# Nanobody mutants against a MoaD/ThiS family protein

The target is a MoaD/ThiS family protein from a Spirochaetota bacterium.

Target sequence: MFKKKEIEIKVKLYSGLHKDASIDRYNPDEGYILKIPKGSRVRYVVKQLGLPDIYSLAYFCNGQRIGIFTKLREGDELSCFRPSGGG

Starting nanobody, numbered sequentially along the chain: QVQLVESGGGLVQAGDSLRLSCAASGLNDNIRVMGWFRQAPGREREFVASINLRSDSTYGTDSVKGRFAISRDNAKNTMYLQMNSLKPEDTAVYYCAADSIYSTGDEDIYWGQGTQVTVSS

Backbone model:
């Protein structure tokens, strides 16, 4: 019988994004561990963290470029970057 | 409210092209991205491509890279998916989607009703 409806992911914030996030403490070496509903997409996470300009950020999962609608899975590492140079 | 209506689906042969349309109504400045998803029988709905409504930058998954192109016509509030070199594996119901800056859960994504694309070998 299972009742677990959440998954655990790690979020790494680059480009100074940790300063904008709704997080009390952020360790850049460990990232931020977050439990989210199973089936959640990038959009859910980045909105919960309160990141600015989420539709302009670059997102990667386990080294691969992904989009804001991409579904996350147990154990994924989501990396968020502010685009360089131009906004 | 936001309403999305897909059209342009149909039955085609492998190698053919097809263009899907998504007519959007009720859009406001809070809707920042639109996209296409598809769902084949017995499979989960999967993301295909998206377009940022401010910058027009696009993103598409590897399975359709080089074959499908997402675009839009701002004057008509219409998004398109140009599908080239269609394969039987592309057979699915295709859904238009939109996301607001204020919605958070997946249940808050705006969905169209879908349009069937069937690619015969």
């Amino acid at each position: 019988m299972f009742k677990k409806k959440e998954i655990e992911i790690k979020v790494k914030l680059y480009s100074g994004l940790h300063k904008d996030a709704s997080i009390d403490r952020y360790n850049p070496d460990e990232g931020y561990i977050l439990k989210i509903p199973k089936g959640s997409r990038v959009r859910y996470v980045v909105k919960q963290l309160g990141l600015p300009d989420i539709y302009s950020l670059a997102y990667f999962c386990n080294g691969q470029r992904i989009g804001i609608f991409t579904k996350l899975r147990e154990g994924d590492e989501l990396s968020c970057f502010r685009p360089s140079g131009g906004g | 409210q936001v309403q999305l209506v897909e059209s342009g689906g149909g039955l085609v042969q492998a190698g053919d092209s097809l263009r899907l349309s998504c007519a959007a109504s009720g859009l406001n400045d809070n809707i920042r991205v639109m996209g296409w998803f598809r769902q084949a029988p017995g499979r989960e709905r999967e993301f295909v491509a998206s377009i940022n409504l401010r910058s027009d930058s696009t993103y598409g998954t590897d399975s359709v890279k080089g074959r499908f192109a997402i675009s839009r016509d701002n004057a008509k509030n219409t998004m398109y998916l140009q599908m080239n070199s269609l394969k039987p594996e592309d057979t699915a119901v295709y859904y238009c989607a939109a996301d607001s800056i204020y919605s958070t859960g997946d249940e808050d994504i705006y969905w169209g009703q879908g349009t069937q694309v069937t690619v015969s070998s």

All structures and binding changes here are computed predictions, not measurements.

## 1. Y59W+D99Q+I101F

This mutant is predicted to weaken binding sharply, and the starting nanobody remains the working design. Originally, CDR2 Tyr59 lies along target Arg65, Ile66 and Gly67, while in CDR3, Asp99 forms salt bridges with target Arg43 and Lys47 and Ile101 rests on target Tyr55. The mutant has no reliable pose. Losing the charge at 99 is a plausible cause, though either larger aromatic could contribute.

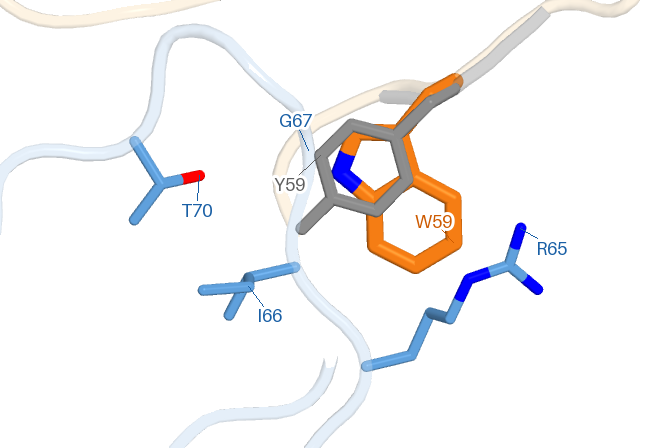
Y59W overlaid on the earlier pose near target Arg65, Ile66, Gly67 and Thr70, with the old side chain gray, the new one orange and target residues blue. Here and below, any dashes link polar atoms that lie close in one sampled model; a bond that most other predictions lack is treated as absent in the text.

## 2. S50Y+T104F

Predicted binding is stronger, and both mutations enter the working design. CDR2 Ser50 touches only target Phe69, whereas Tyr50 also reaches target Gly67 and Ile68, hydrogen bonding to the latter's backbone. In CDR3, Phe104 keeps the backbone hydrogen bond to target Arg43 and extends its packing from target Lys47 to Gln48. Either ring may help by covering more surface.

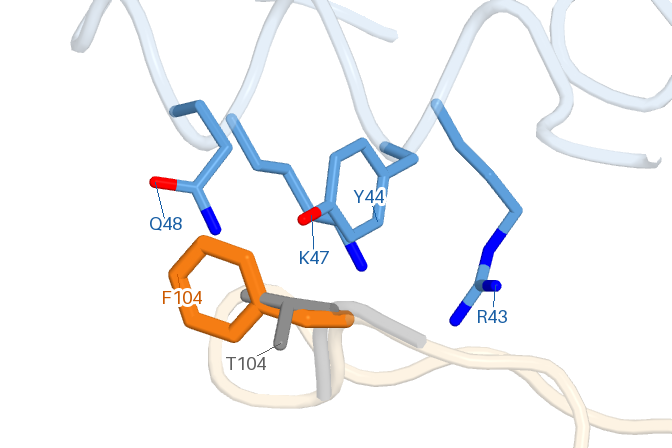
T104F beside target Arg43, Tyr44, Lys47 and Gln48.

## 3. I101P+G105P

The pair is predicted to be neutral and is not kept. Pro101 packs against target Ile54 and Tyr55, where isoleucine has only glancing contacts. Pro105 trades glycine's backbone hydrogen bond to target Arg43 for packing on the helix bearing target Tyr44, Lys47 and Gln48. Binder Glu107 gains a backbone bond to Arg43, but Ser103 and Phe104 lose theirs, so the changes may cancel.

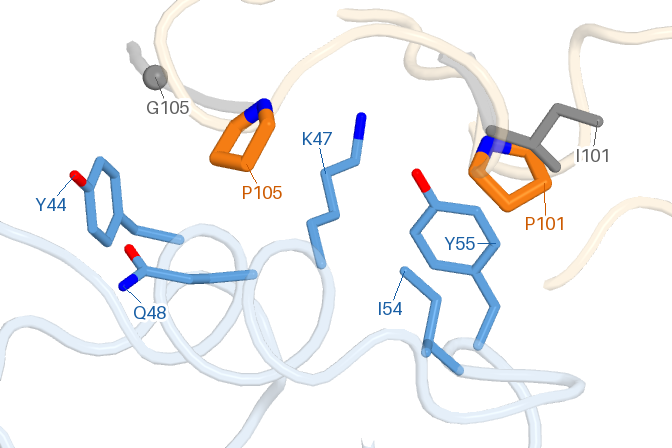
G105P and I101P near target Tyr44, Lys47, Gln48, Ile54 and Tyr55, with the old binder overlaid on the new pose.

## 4. V33Y+S103D

A large predicted loss leaves the working design unchanged. CDR1 Val33 sits against target Tyr55 and Phe69, and binder Ser103 hydrogen bonds to target Arg43 and Lys47. No dependable pose emerges for the mutant. Aspartate would seem to suit those basic residues, so crowding by Tyr33 is a reasonable but untested suspect.

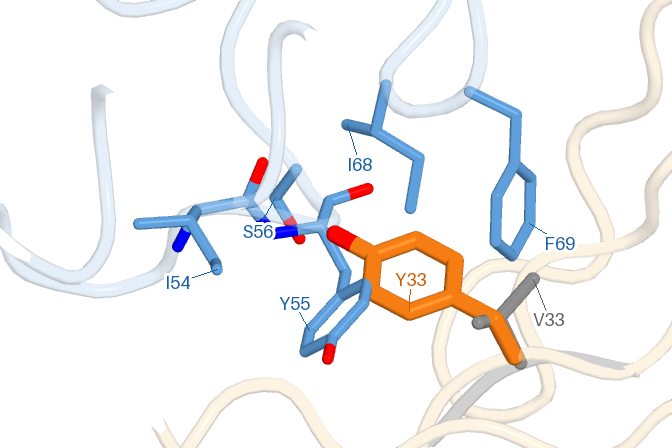
V33Y overlaid on the earlier pose among target Ile54, Tyr55, Ser56, Ile68 and Phe69.

## 5. S100A+S103K+G105P

These mutations are predicted to strengthen binding, and all are carried forward. Ala100 preserves the backbone hydrogen bonds to target Lys47 and Tyr55. Lys103 keeps its backbone bond to Lys47 but gives up serine's bonds to target Arg43. Pro105 packs on target Tyr44, Lys47 and Gln48, this time retaining the backbone bond to Arg43.

Binder Arg45 and Glu107 gain backbone bonds to target Arg41 and Arg43, respectively, while binder Phe104 and Asp106 lose packing. Proline may stiffen CDR3 against the helix, but its contribution is not isolated.

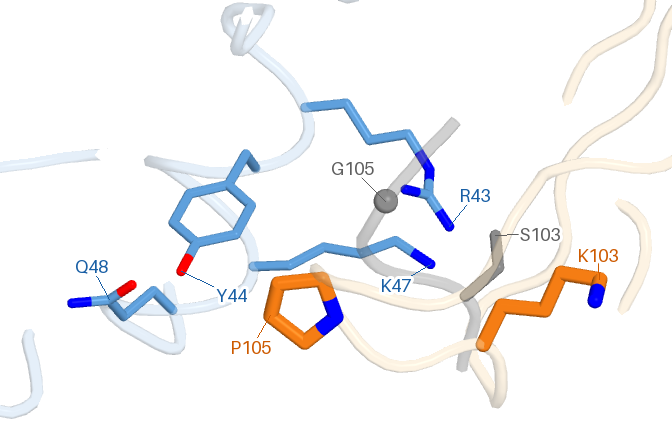
G105P and S103K near target Arg43, Tyr44, Lys47 and Gln48, with the old binder overlaid on the new pose.

## 6. D99I+A100D+P105L

Predicted binding is much weaker, and the mutant is dropped. Its pose is uncertain, but isoleucine cannot reproduce Asp99's salt bridges to target Arg43 and Lys47 or its hydrogen bond to target Tyr55. Moving the acid to binder position 100 evidently does not rescue this combination, which also removes Pro105 from the target helix.

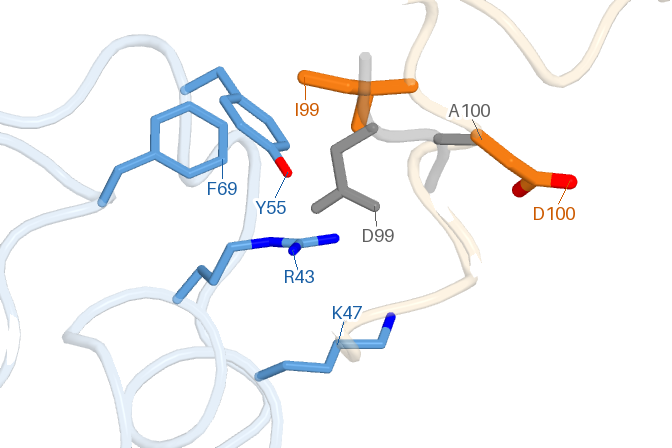
D99I and A100D beside target Arg43, Lys47, Tyr55 and Phe69.

## 7. Y50S+F104G

The result is a predicted gain, and this becomes the working design. Restoring Ser50 gives up the contacts with target Gly67 and Ile68, leaving Phe69. Binder Phe104 has already lost its packing, and glycine keeps the backbone bond to target Arg43. Framework Asp62 gains a hydrogen bond to target Gln64. Glycine may ease the turn before Pro105, though the mutations are not separated. Neither aromatic from mutant 2 is needed in this background.

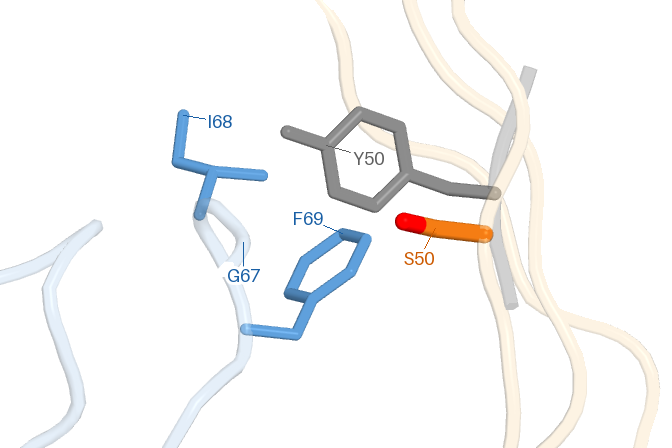
Y50S beside target Gly67, Ile68 and Phe69.

## 8. D56G+S57R

Predicted binding is essentially unchanged, so neither mutation is adopted. Neither original CDR2 residue contacts the target steadily, nor does Gly56. Arg57 reaches target Arg65, but repulsion between like charges may offset that packing. The bond from binder Asp62 to target Gln64 also disappears.

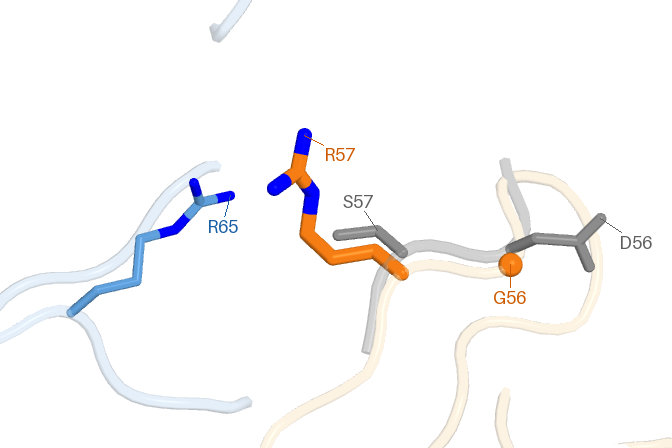
S57R and D56G with target Arg65.

## 9. S57R+I101P+I109P

This combination is predicted to be strongly deleterious and is set aside. It replaces binder Ile101, which packs on target Tyr55, and Ile109, which packs on target Arg43 and Phe69. The new contacts cannot be placed with confidence. Two more prolines could overconstrain CDR3.

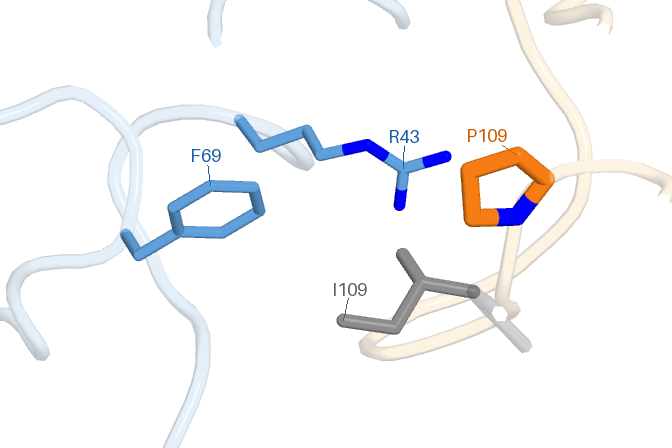
I109P beside target Arg43 and Phe69.

## 10. I101P+I109P

The predicted loss is again large, and the working design stands. Binder Ser57 is intact, so the prolines alone suffice for the loss. With no trustworthy pose, lost isoleucine packing on target Tyr55, Arg43 and Phe69 cannot be distinguished from a distorted loop.

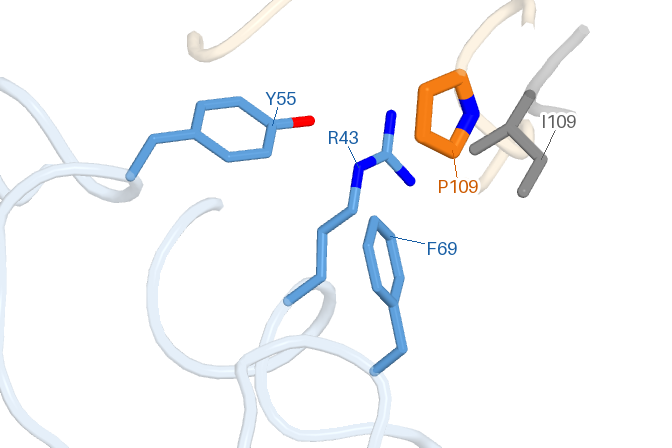
I109P with target Arg43, Tyr55 and Phe69.

## 11. S57R+I109P

This mutant is predicted to be neutral and is not retained. Pro109 only grazes target Arg43, and binder Gly104 and Pro105 lose their backbone bonds to it. Binder Arg57 packs on target Arg65 and Tyr59 gains a hydrogen bond there, perhaps compensating. Comparison with mutant 9 shows that adding I101P is costly here. Since mutant 3 tolerates it, its effect appears to depend on the surrounding loop.

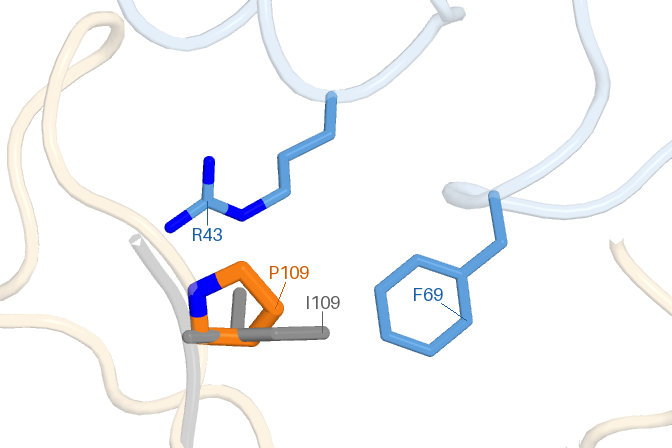
I109P near target Arg43 and Phe69.

## 12. N52G+E107Q

The pair is predicted to weaken binding greatly and is discarded. Glycine removes the hydrogen bond from CDR2 Asn52 to the target Tyr55 backbone. Gln107 keeps its backbone bond to target Arg43 but loses a negative charge near this basic patch. Binder Arg45, Asp62 and Pro105 also lose hydrogen bonds, suggesting a broad loosening that either mutation could cause.

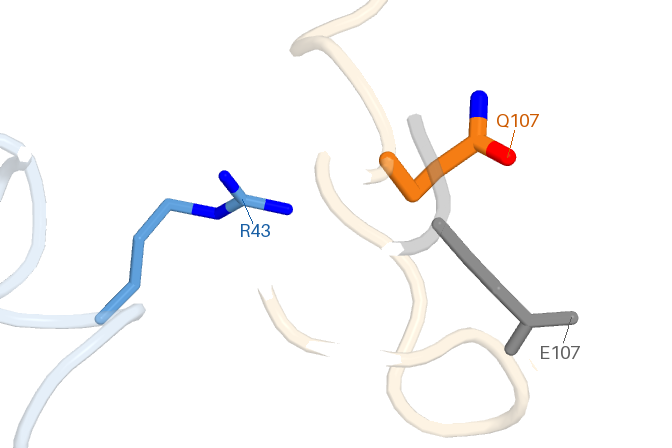
E107Q beside target Arg43.

## 13. D99V+G104I

Predicted binding is far weaker, so the working design stays. No convincing pose is found. Valine cannot pair with target Arg43 and Lys47 as Asp99 does, consistent with the losses accompanying glutamine and isoleucine at 99. However, branched Ile104 might also disturb the backbone bond that glycine makes to Arg43.

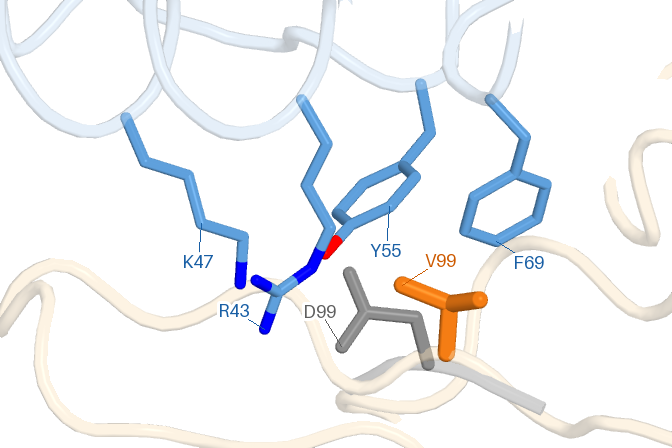
D99V overlaid on the earlier pose among target Arg43, Lys47, Tyr55 and Phe69.

## 14. K103Q+P105E

A large predicted loss rules out this pair, and its pose is unresolved. Binder Lys103 contacts target Lys47 through its backbone, which glutamine could in principle preserve. Glutamate at 105 removes the ring lying against target Tyr44, Lys47 and Gln48. Shape may matter more than complementary charge here.

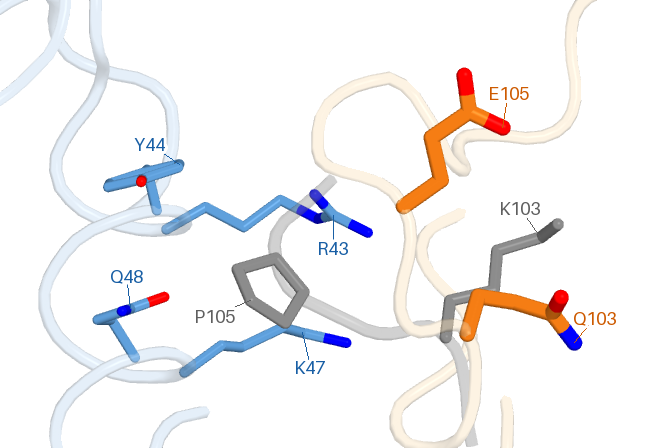
P105E and K103Q overlaid on the earlier pose near target Arg43, Tyr44, Lys47 and Gln48.

## 15. R32I+P105W+E107Q

These mutations are predicted to be highly deleterious and are not kept. They replace CDR1 Arg32, which packs on target Tyr55, and binder Pro105 and Glu107, whose backbones bond to target Arg43. The mutant lacks a credible pose. Tryptophan offers more surface than proline but not its backbone constraint, though the other mutations could equally be responsible.

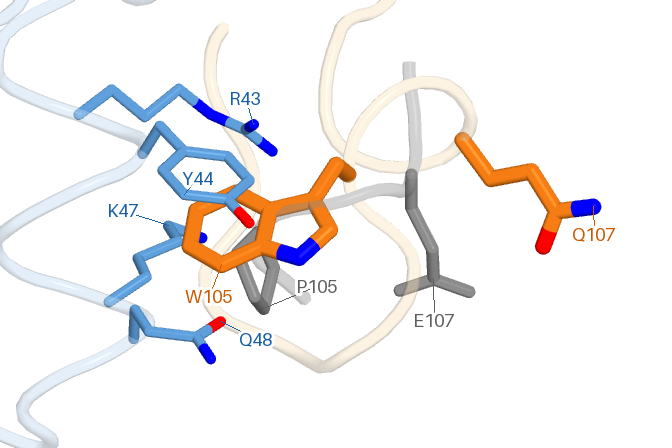
P105W and E107Q overlaid on the earlier pose near target Arg43, Tyr44, Lys47 and Gln48.

## 16. S57R+G104R+I109P

Predicted binding is weaker, and the working design is unchanged. Binder Arg57 sits near the like charge of target Arg65, and Pro109 hardly reaches target Arg43. Arg104 only brushes target Arg43 and Lys47, without glycine's backbone bond. G104R alone separates this from neutral mutant 11, so it accounts for the loss in this background, plausibly through repulsion or loop strain.

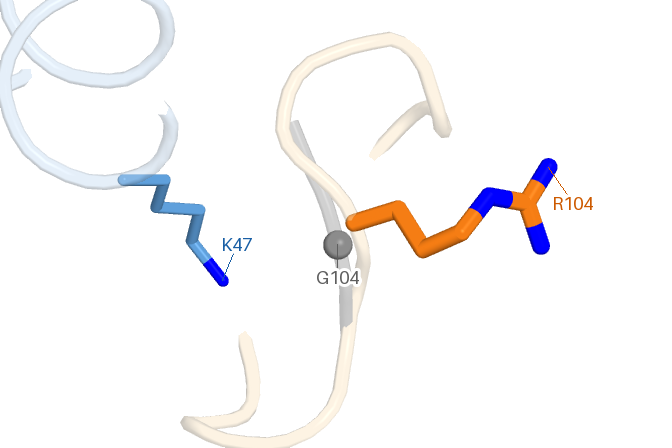
G104R beside target Lys47.

## 17. V33M+A100W

This mutant is predicted to weaken binding and is passed over. Met33 keeps valine's packing on target Tyr55 and Phe69 and adds Ile68. Trp100 retains the backbone bond to target Lys47 but loses the one to Tyr55, and binder Asp62 lets go of target Gln64. The bulkier side chains may displace the loops.

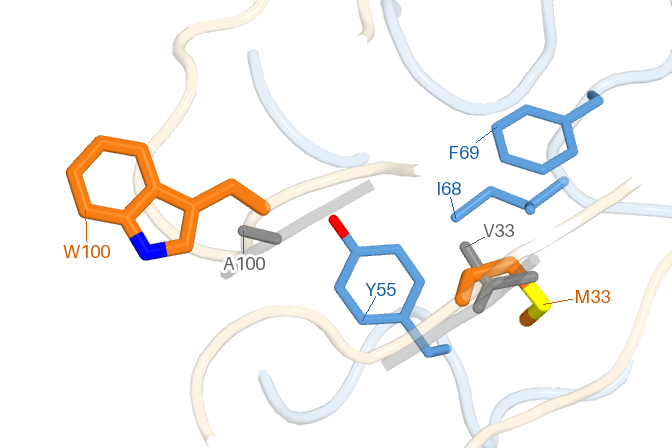
V33M and A100W near target Tyr55, Ile68 and Phe69.

## 18. A100W+G104A

The outcome is a large predicted loss, and neither mutation is kept. Trp100 again loses the backbone bond to target Tyr55, while Ala104 loses glycine's bond to target Arg43. Side-chain size alone is an unlikely explanation at 104, since mutant 5 accommodates phenylalanine there. Disturbing both backbone contacts together may be what matters.

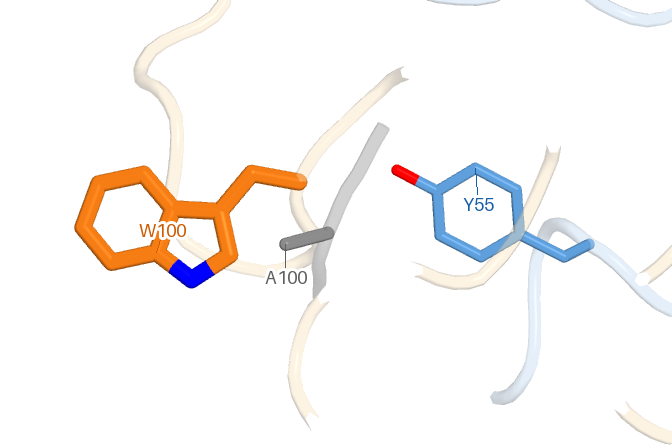
A100W beside target Tyr55.

## What the predictions favor

The best design is mutant 7, which differs from the start by S100A+S103K+F104G+G105P when written along its lineage, a net T104G at position 104. Its predicted binding is much stronger than the starting nanobody's, with a confidently modelled interface.

Final sequence: QVQLVESGGGLVQAGDSLRLSCAASGLNDNIRVMGWFRQAPGREREFVASINLRSDSTYGTDSVKGRFAISRDNAKNTMYLQMNSLKPEDTAVYYCAADAIYKGPDEDIYWGQGTQVTVSS

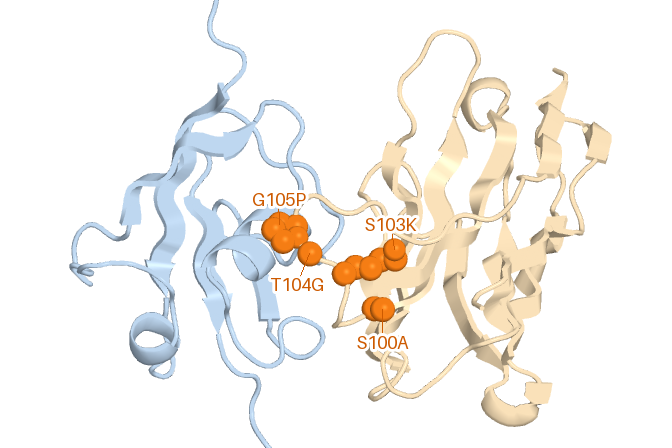
The final complex, with the target pale blue, the binder pale orange and side chains that differ from the start as orange spheres.

The predictions favor a CDR3 that combines an acidic anchor with backbone hydrogen bonds to target Arg43, Lys47 and Tyr55. Binder Asp99 supplies the anchor, and every mutant replacing it has a large predicted loss, although none changes it alone. Around it, the preferred residues are small Ala100, flexible Gly104 and rigid Pro105 against the target helix. Binder Lys103 and Glu107 contribute through their backbones.

Target Tyr55 and Phe69 favor nonpolar packing, supplied to Tyr55 by binder Arg32, Val33 and Ile101, and to Phe69 by binder Val33, Phe37, Phe47 and Ile109. Binder Asn52's hydrogen bond to the Tyr55 backbone and Glu44's salt bridge to target Lys71 are also worth preserving.

The predictions disfavor combinations that remove the charge at binder position 99, add bulk at 33 or 100, put arginine at 104, replace Pro105, or place prolines at both 101 and 109. Extra packing is a poor guide unless the CDR3 backbone stays seated on the target.